Design review of a minibinder against an ankyrin repeat domain-containing protein from Hyphomicrobiales

Target sequence: MSDETEARRTPLPPAFIEAVRTGNVGAVKRMIADGYRDFDHPEPETGLSAVHYAAARNAVAILKLMIAAGPCDFTRKDRQGRTPATLAVEVADNPVLGRYLYDQQYRQNPHAQPAGDAASITRKDRRAR

Starting binder sequence: QEEEDEDFLDLMALIMEHKGVKNAKAFAALVKKNPELAKYLANFSPKQQRKFSRFLRKWIASQ

Structure prediction before any mutation:
Amino acid sequence: MSDETEARRTPLPPAFIEAVRTGNVGAVKRMIADGYRDFDHPEPETGLSAVHYAAARNAVAILKLMIAAGPCDFTRKDRQGRTPATLAVEVADNPVLGRYLYDQQYRQNPHAQPAGDAASITRKDRRAR
Amino acid sequence: QEEEDEDFLDLMALIMEHKGVKNAKAFAALVKKNPELAKYLANFSPKQQRKFSRFLRKWIASQ
């Protein structure tokens, strides 16, 4: 796709994910203001979405912005089976954030099996959306 | 450390909104049910305690 398409349209998922991955709060705010809402779009190779990256990076300010603009799918697993809650615990080392994200995950899919082994809250299969 | 303090306040805002914390009693109940949060708060310096107390007062007043 040409540069012309990007200049005349809302931001594309790779650009938004890059802004989240690098912690660029200003770019995230700008892209949301420009209409970006596809927060759950997964990278093809990893299955990681902007929500996963915000959790893994402990980027709470970015997470707040996405939640406020919403919706965000907290049940989505990357290709390794990790949810945002899992990443907050295992990568960001922030169990308080992990607990919050798990509670959101459960609210969105209360029928899924809770994470229950020593590997922490690493499970949860999303069945809708 | 200032950025970490701001990130934590943002996180507390998310949690307290989710749980519907409206007063000090509800906040105490939240902390009692969340051991990792209780642990984090217990390690606050006096400066962090003052900053958090101000945040909590503002939160409750806005409810």
């Amino acid at each position: 796709m040409s540069d012309e398409t990007e200049a005349r349209r809302t931001p594309l998922p790779p650009a938004f994910i890059e802004a989240v991955r690098t912690g660029n709060v200003g770019a995230v705010k700008r892209m949301i203001a420009d209409g970006y809402r596809d927060f759950d779009h997964p990278e093809p190779e990893t299955g990681l979405s902007a929500v996963h990256y915000a959790a893994a990076r402990n980027a709470v300010a970015i997470l707040k912005l996405m939640i406020a603009a919403g919706p965000c799918d907290f049940t989505r697993k990357d290709r390794q089976g990790r949810t945002p809650a899992t990443l907050a615990v295992e990568v960001a080392d922030n169990p308080v954030l992990g607990r919050y994200l798990y509670d959101q995950q459960y609210r969105q899919n209360p029928h899924a099996q809770p994470a229950g082994d020593a590997a922490s809250i690493t499970r949860k299969d999303r069945r809708a959306r | 450390q200032e950025e970490e303090d701001e990130d934590f306040l943002d996180l507390m805002a998310l949690i307290m909104e989710h749980k519907g914390v409206k007063n000090a009693k509800a906040f105490a109940a939240l902390v009692k049910k969340n051991p990792e949060l209780a642990k984090y708060l217990a390690n606050f310096s006096p400066k962090q305690q003052r900053k958090f107390s101000r945040f909590l007062r503002k939160w409750i007043a806005s409810q």

All structures and binding changes described here are computed predictions, not experimental observations.

The first mutant changes the binder's I to A at position 15 and N to H at position 34. I15, in helix 1, rests against target Y100, while N34, in a loop, grazes target R99. It ranks far worse than the parent sequence, with no reliable binding arrangement. Alanine may be too short to cover the tyrosine ring.

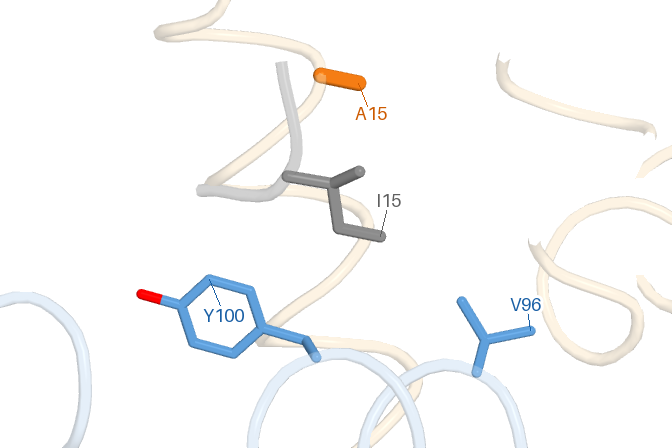
I to A at position 15 near target V96 and Y100, with the old side chain gray, the new one orange and target residues blue. In every panel, a dashed line is a polar contact in that particular model; the discussion ignores those that don't recur across predictions.

The next pairs D to N at position 10 with L to W at position 37. D10 lies against target V60 and forms a salt bridge with K64; L37, in helix 3, meets target V96. Predicted binding is greatly reduced, and the model cannot place the binder confidently. Lost charge or excess bulk could be responsible.

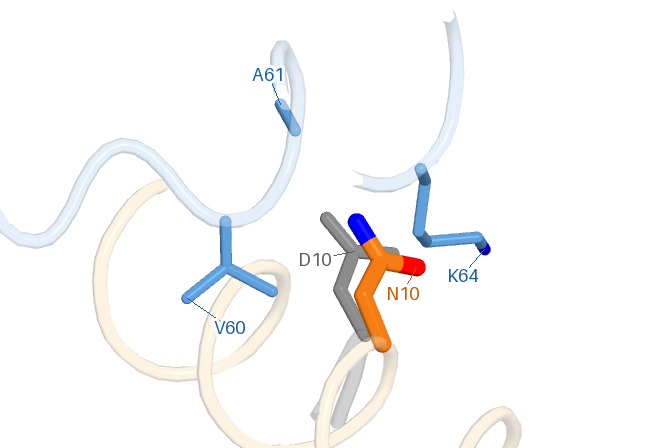
D to N at position 10, with target V60, A61 and K64.

Another combines L to K at position 14, I to M at position 15 and L to I at position 37. L14 nestles among target K64, I67 and Y100, while I15 and L37 cover target Y100 and V96. The set is predicted to be very harmful, leaving no dependable complex. Lysine is the likeliest culprit, bringing positive charge into a greasy site beside the target's own lysine.

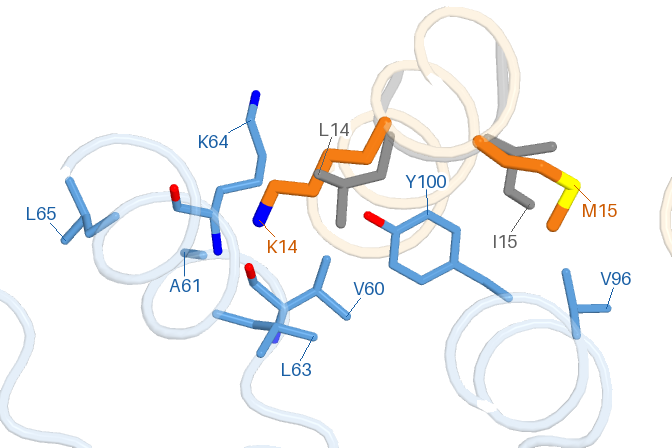
L to K at position 14 and I to M at position 15, with target K64 and Y100.

Helix 1 then takes D to N at position 7, D to F at position 10 and I to M at position 15. D7 only brushes target N58, V60 and A61; D10 and I15 engage target K64 and Y100. By the model, this mutant is much less likely to bind, and its placement is uncertain. Phenylalanine cannot form the salt bridge, which may contribute.

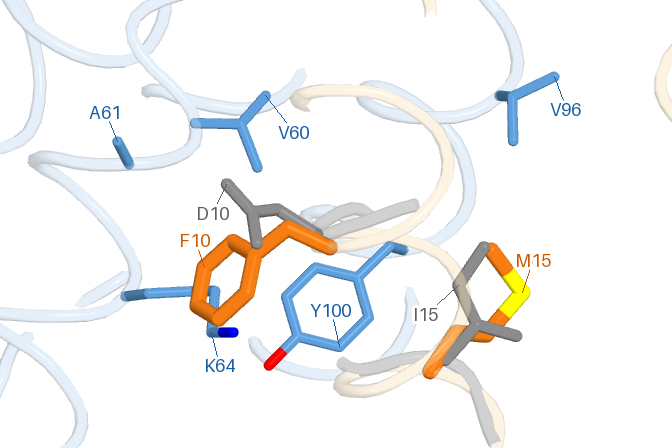
D to F at position 10 and I to M at position 15, with target V60, K64 and Y100.

D to N at position 7 is also tried with two helix 2 mutations, K to E at position 25 and K to R at position 33. D7 skims the target around V60, K25 has no lasting contact, and K33 grazes target R99. The mutant ranks far better and becomes the parent sequence. N7 lies against target V60 and hydrogen bonds to N58 and to the backbone of N58 and V60. The backbone of binder R33 bonds to target R99, E25 makes no contact, and binder H18 loses its bond to target R107. Unlike aspartate, asparagine can both donate and accept hydrogen bonds, a plausible advantage, though no mutation is tested alone.

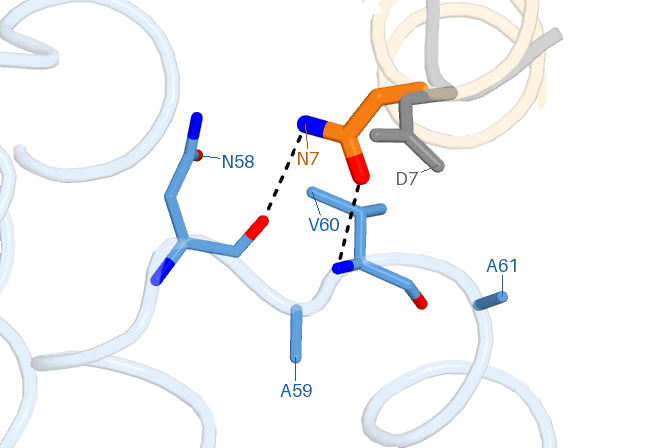
D to N at position 7, with target N58, V60 and A61.

Next come N to I at position 7 and L to S at position 11. N7 bonds around target N58, and L11 sits against target V60, V96 and L97. Predicted binding falls sharply, with no convincing fit. Isoleucine offers no side-chain hydrogen bonds, and serine probably leaves the hydrophobic patch uncovered.

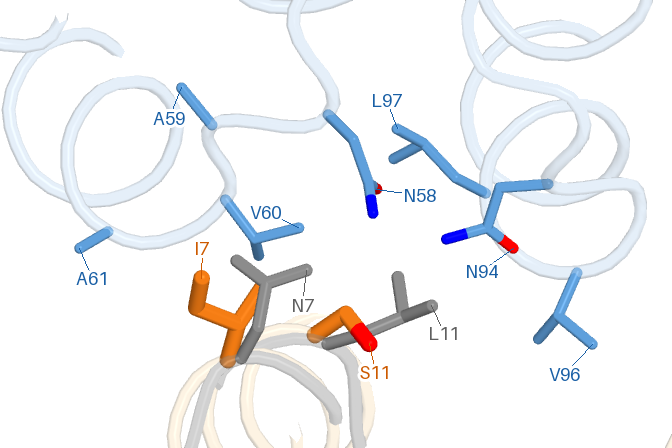
N to I at position 7 and L to S at position 11, with target N58, V60, V96 and L97.

L to D at position 11 accompanies R to S at position 33, replacing the leucine on that same patch and the residue whose backbone bonds to target R99. The pair is predicted to be very harmful, and no trustworthy complex emerges. Burying a carboxylate among valines and leucine is probably costly.

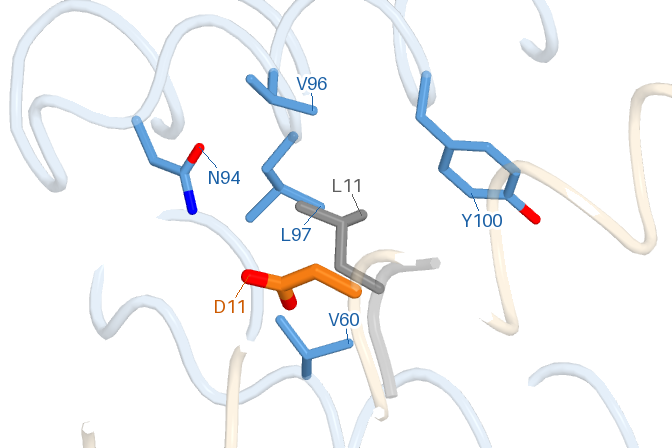
L to D at position 11, with target V60, V96 and L97.

A further mutant has D to L at position 10, L to A at position 11 and H to I at position 18. D10 pairs with target K64 and L11 covers the hydrophobic patch; H18 touches target Y100, Q104 and R107, hydrogen bonding to Q104. It ranks far worse and finds no reliable position. Each mutation plausibly removes something useful: charge, nonpolar surface or a hydrogen bond.

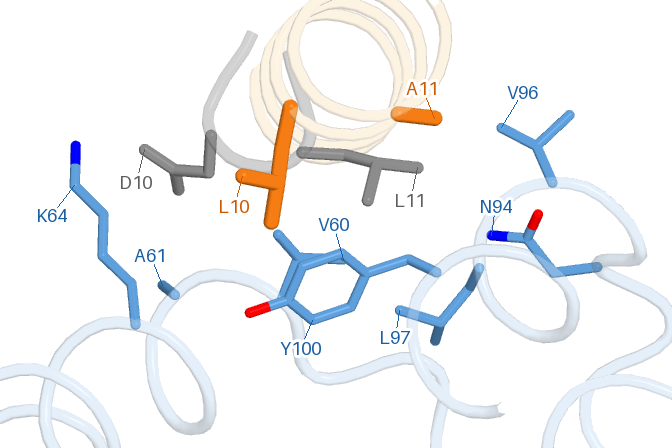
D to L at position 10 and L to A at position 11, with target V60, K64, V96 and L97.

Aromatic residues enter through N to W at position 7, H to Y at position 18 and K to Y at position 32. N7 and H18 bond to target N58 and Q104 respectively, while K32, in helix 2, makes no regular contact. The model finds binding much less likely and gives no confident arrangement. The larger rings may crowd both polar sites.

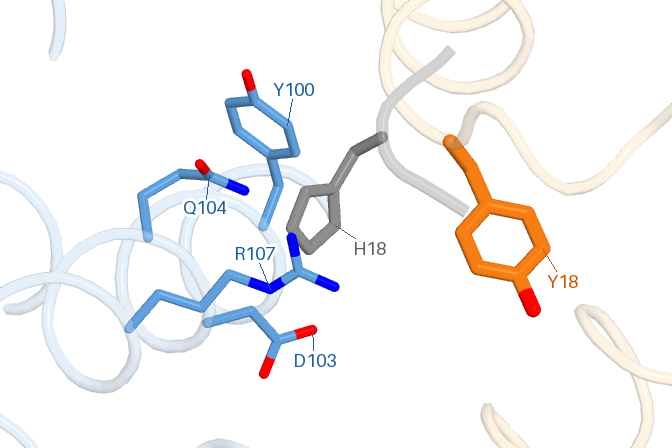
H to Y at position 18, with target Y100, Q104 and R107.

D to N at position 10, L to F at position 11 and R to L at position 33 alter the binder's contacts with target K64, the V96 patch and R99. Predicted binding is greatly reduced. The binder docks differently, with N10 against target Y102 and P114, F11 against target V89, P95, G98, R99 and Y102, and L33 out of contact. The original site probably no longer suits it, and the new contacts do not compensate.

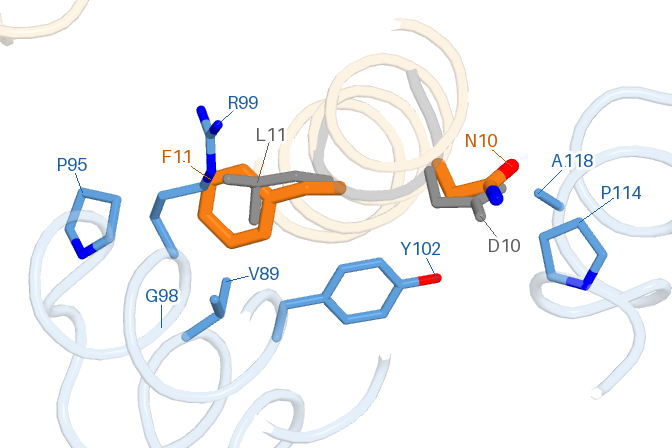
D to N at position 10 and L to F at position 11, with target P95, R99, Y102 and P114.

The following mutant carries N to D at position 7, N to D at position 34 and E to P at position 36. N7 bonds around target N58, N34 now leans on target R99, and E36, in helix 3, meets target P95. It ranks worse. D7 stays against target V60 but trades the asparagine's bonds for one to the A61 backbone. D34 forms a salt bridge with target R99, binder R33 loses its bond there, and P36 only skims target V96 and R99. Binder H18 and Y40 gain contacts with target D103 and V96 respectively. The gains apparently fail to offset the losses, and proline may also disturb the helix.

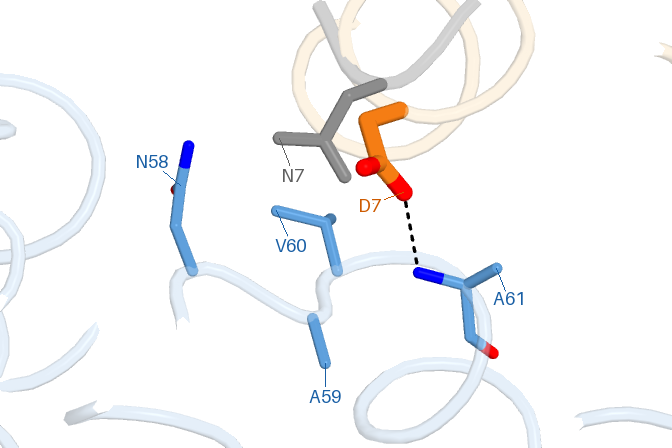
N to D at position 7, with target N58, V60 and A61.

I to W at position 15 and R to Y at position 33 replace residues that meet target Y100 and R99. Together they are predicted to be very harmful. W15 spreads over target V96, R99 and Y100, Y33 hardly reaches R99, and binder N34 loses its packing there. Tryptophan may displace its neighbors, so wider contact need not mean a better fit.

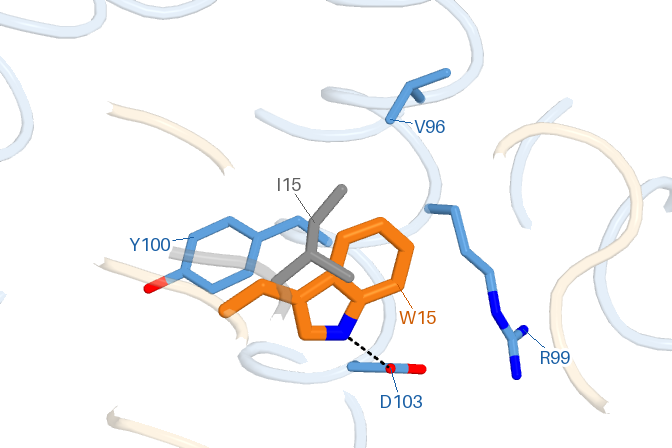
I to W at position 15, with target V96, R99 and Y100.

Then come A to D at position 13 and H to S at position 18, both in helix 1. A13 grazes target K64, while H18 lies against target Y100, Q104 and R107. Predicted binding is improved, and both mutations pass into the parent sequence. D13 joins D10 in a salt bridge with target K64. S18 touches target Y100 and hydrogen bonds to Q104 and R107, with its backbone also bonding to R107, although binder N34 loosens from target R99. Added charge pairing and a compact hydroxyl could each help.

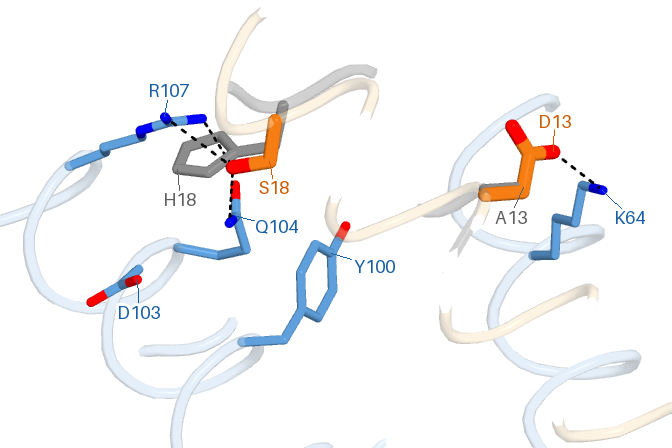
A to D at position 13 and H to S at position 18, with target K64, Q104 and R107.

Another set is E to V at position 4, S to I at position 18 and N to A at position 34. E4 has no consistent contact, S18 bonds to target Q104 and R107, and N34 brushes target R99. The mutant ranks far worse, without a dependable placement. Losing the hydroxyl is the most evident explanation.

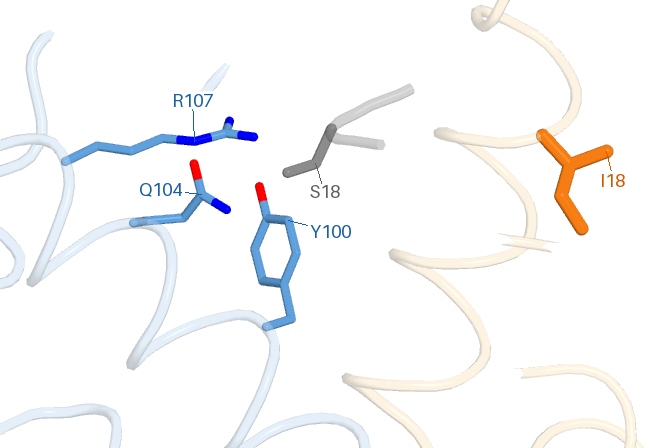
S to I at position 18, with target Y100, Q104 and R107.

N to W at position 7, D to I at position 10 and S to Y at position 18 replace the polar partners of the target's N58 backbone, K64, and Q104 and R107. By the model, binding is much less likely. The binder shifts: W7 lies against target V60 and Y100, I10 and Y18 lose steady contact, and binder L14 leaves target I67. These polar residues probably hold helix 1 in register.

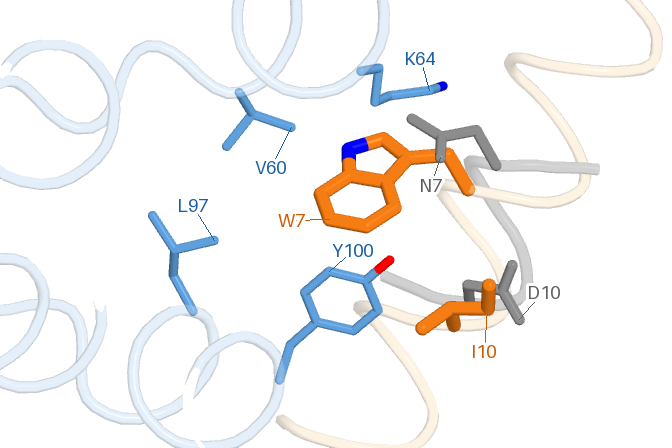
N to W at position 7 and D to I at position 10, with target V60, K64 and Y100.

D to Y at position 10 is combined with N to W at position 34 and Y to S at position 40. D10 pairs with target K64, N34 skims target R99, and Y40, in helix 3, covers target V96. Predicted binding drops steeply, and the complex is uncertain. Losing the salt bridge or uncovering the valine could account for it.

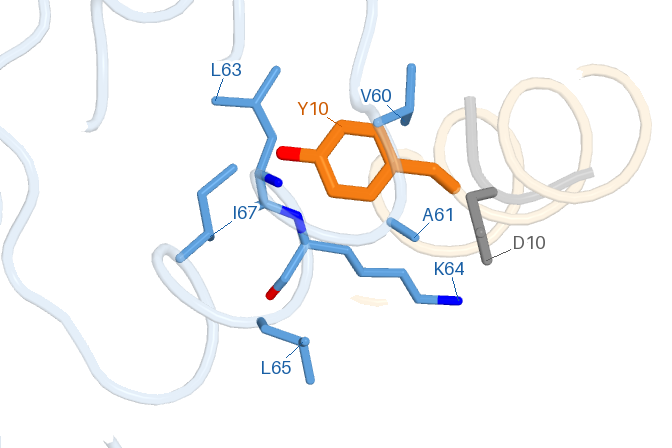
D to Y at position 10, with target V60, K64 and I67.

A to D at position 26, Y to M at position 40 and P to K at position 46 span helices 2, 3 and 4. Of the old residues, only Y40 steadily touches the target, at V96. This mutant ranks better and is kept. M40 retains that contact, while D26 and K46 make none. Flexible methionine may suit the valine, but the contacts do not explain the gain.

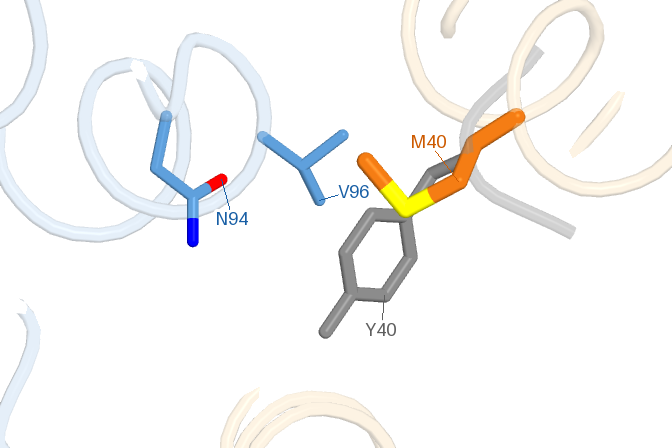
Y to M at position 40, with target N94 and V96.

That mutant is the best overall, ranking far better than the start, with a confidently predicted interface.

Final binder sequence: QEEEDENFLDLMDLIMESKGVKNAEDFAALVKRNPELAKMLANFSKKQQRKFSRFLRKWIASQ

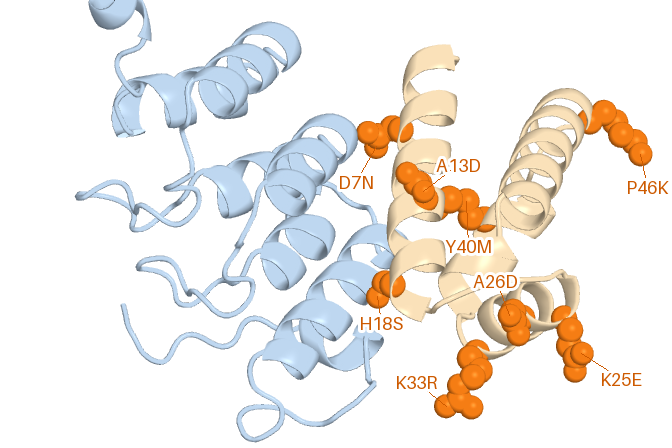
The final complex, with the target pale blue, the binder pale orange and side chains that differ from the start as orange spheres.

The predictions favor a binder whose helix 1 lays medium-sized aliphatic residues on the target: L11 on V60, V96 and L97, L14 on K64, I67 and Y100, and I15 on Y100. From helix 3, binder L37 and M40 cover target V96, and E36 meets target P95. Around this core they favor compact polar residues: asparagine at binder position 7 for target N58 and the nearby backbone, aspartates at 10 and 13 for target K64, and serine at 18 for target Q104 and R107. Binder K19 pairs with target D103, though it sits near the like charge of R107 and was never varied.

The predictions disfavor charged or very small residues in the hydrophobic core, loss of the acid at binder position 10, and aromatic rings at positions 7, 10, 11, 15 and 37. At position 18, isoleucine and tyrosine both appear only in poorly ranked mutants. Because every mutant carries several mutations, these preferences remain inferences from combinations.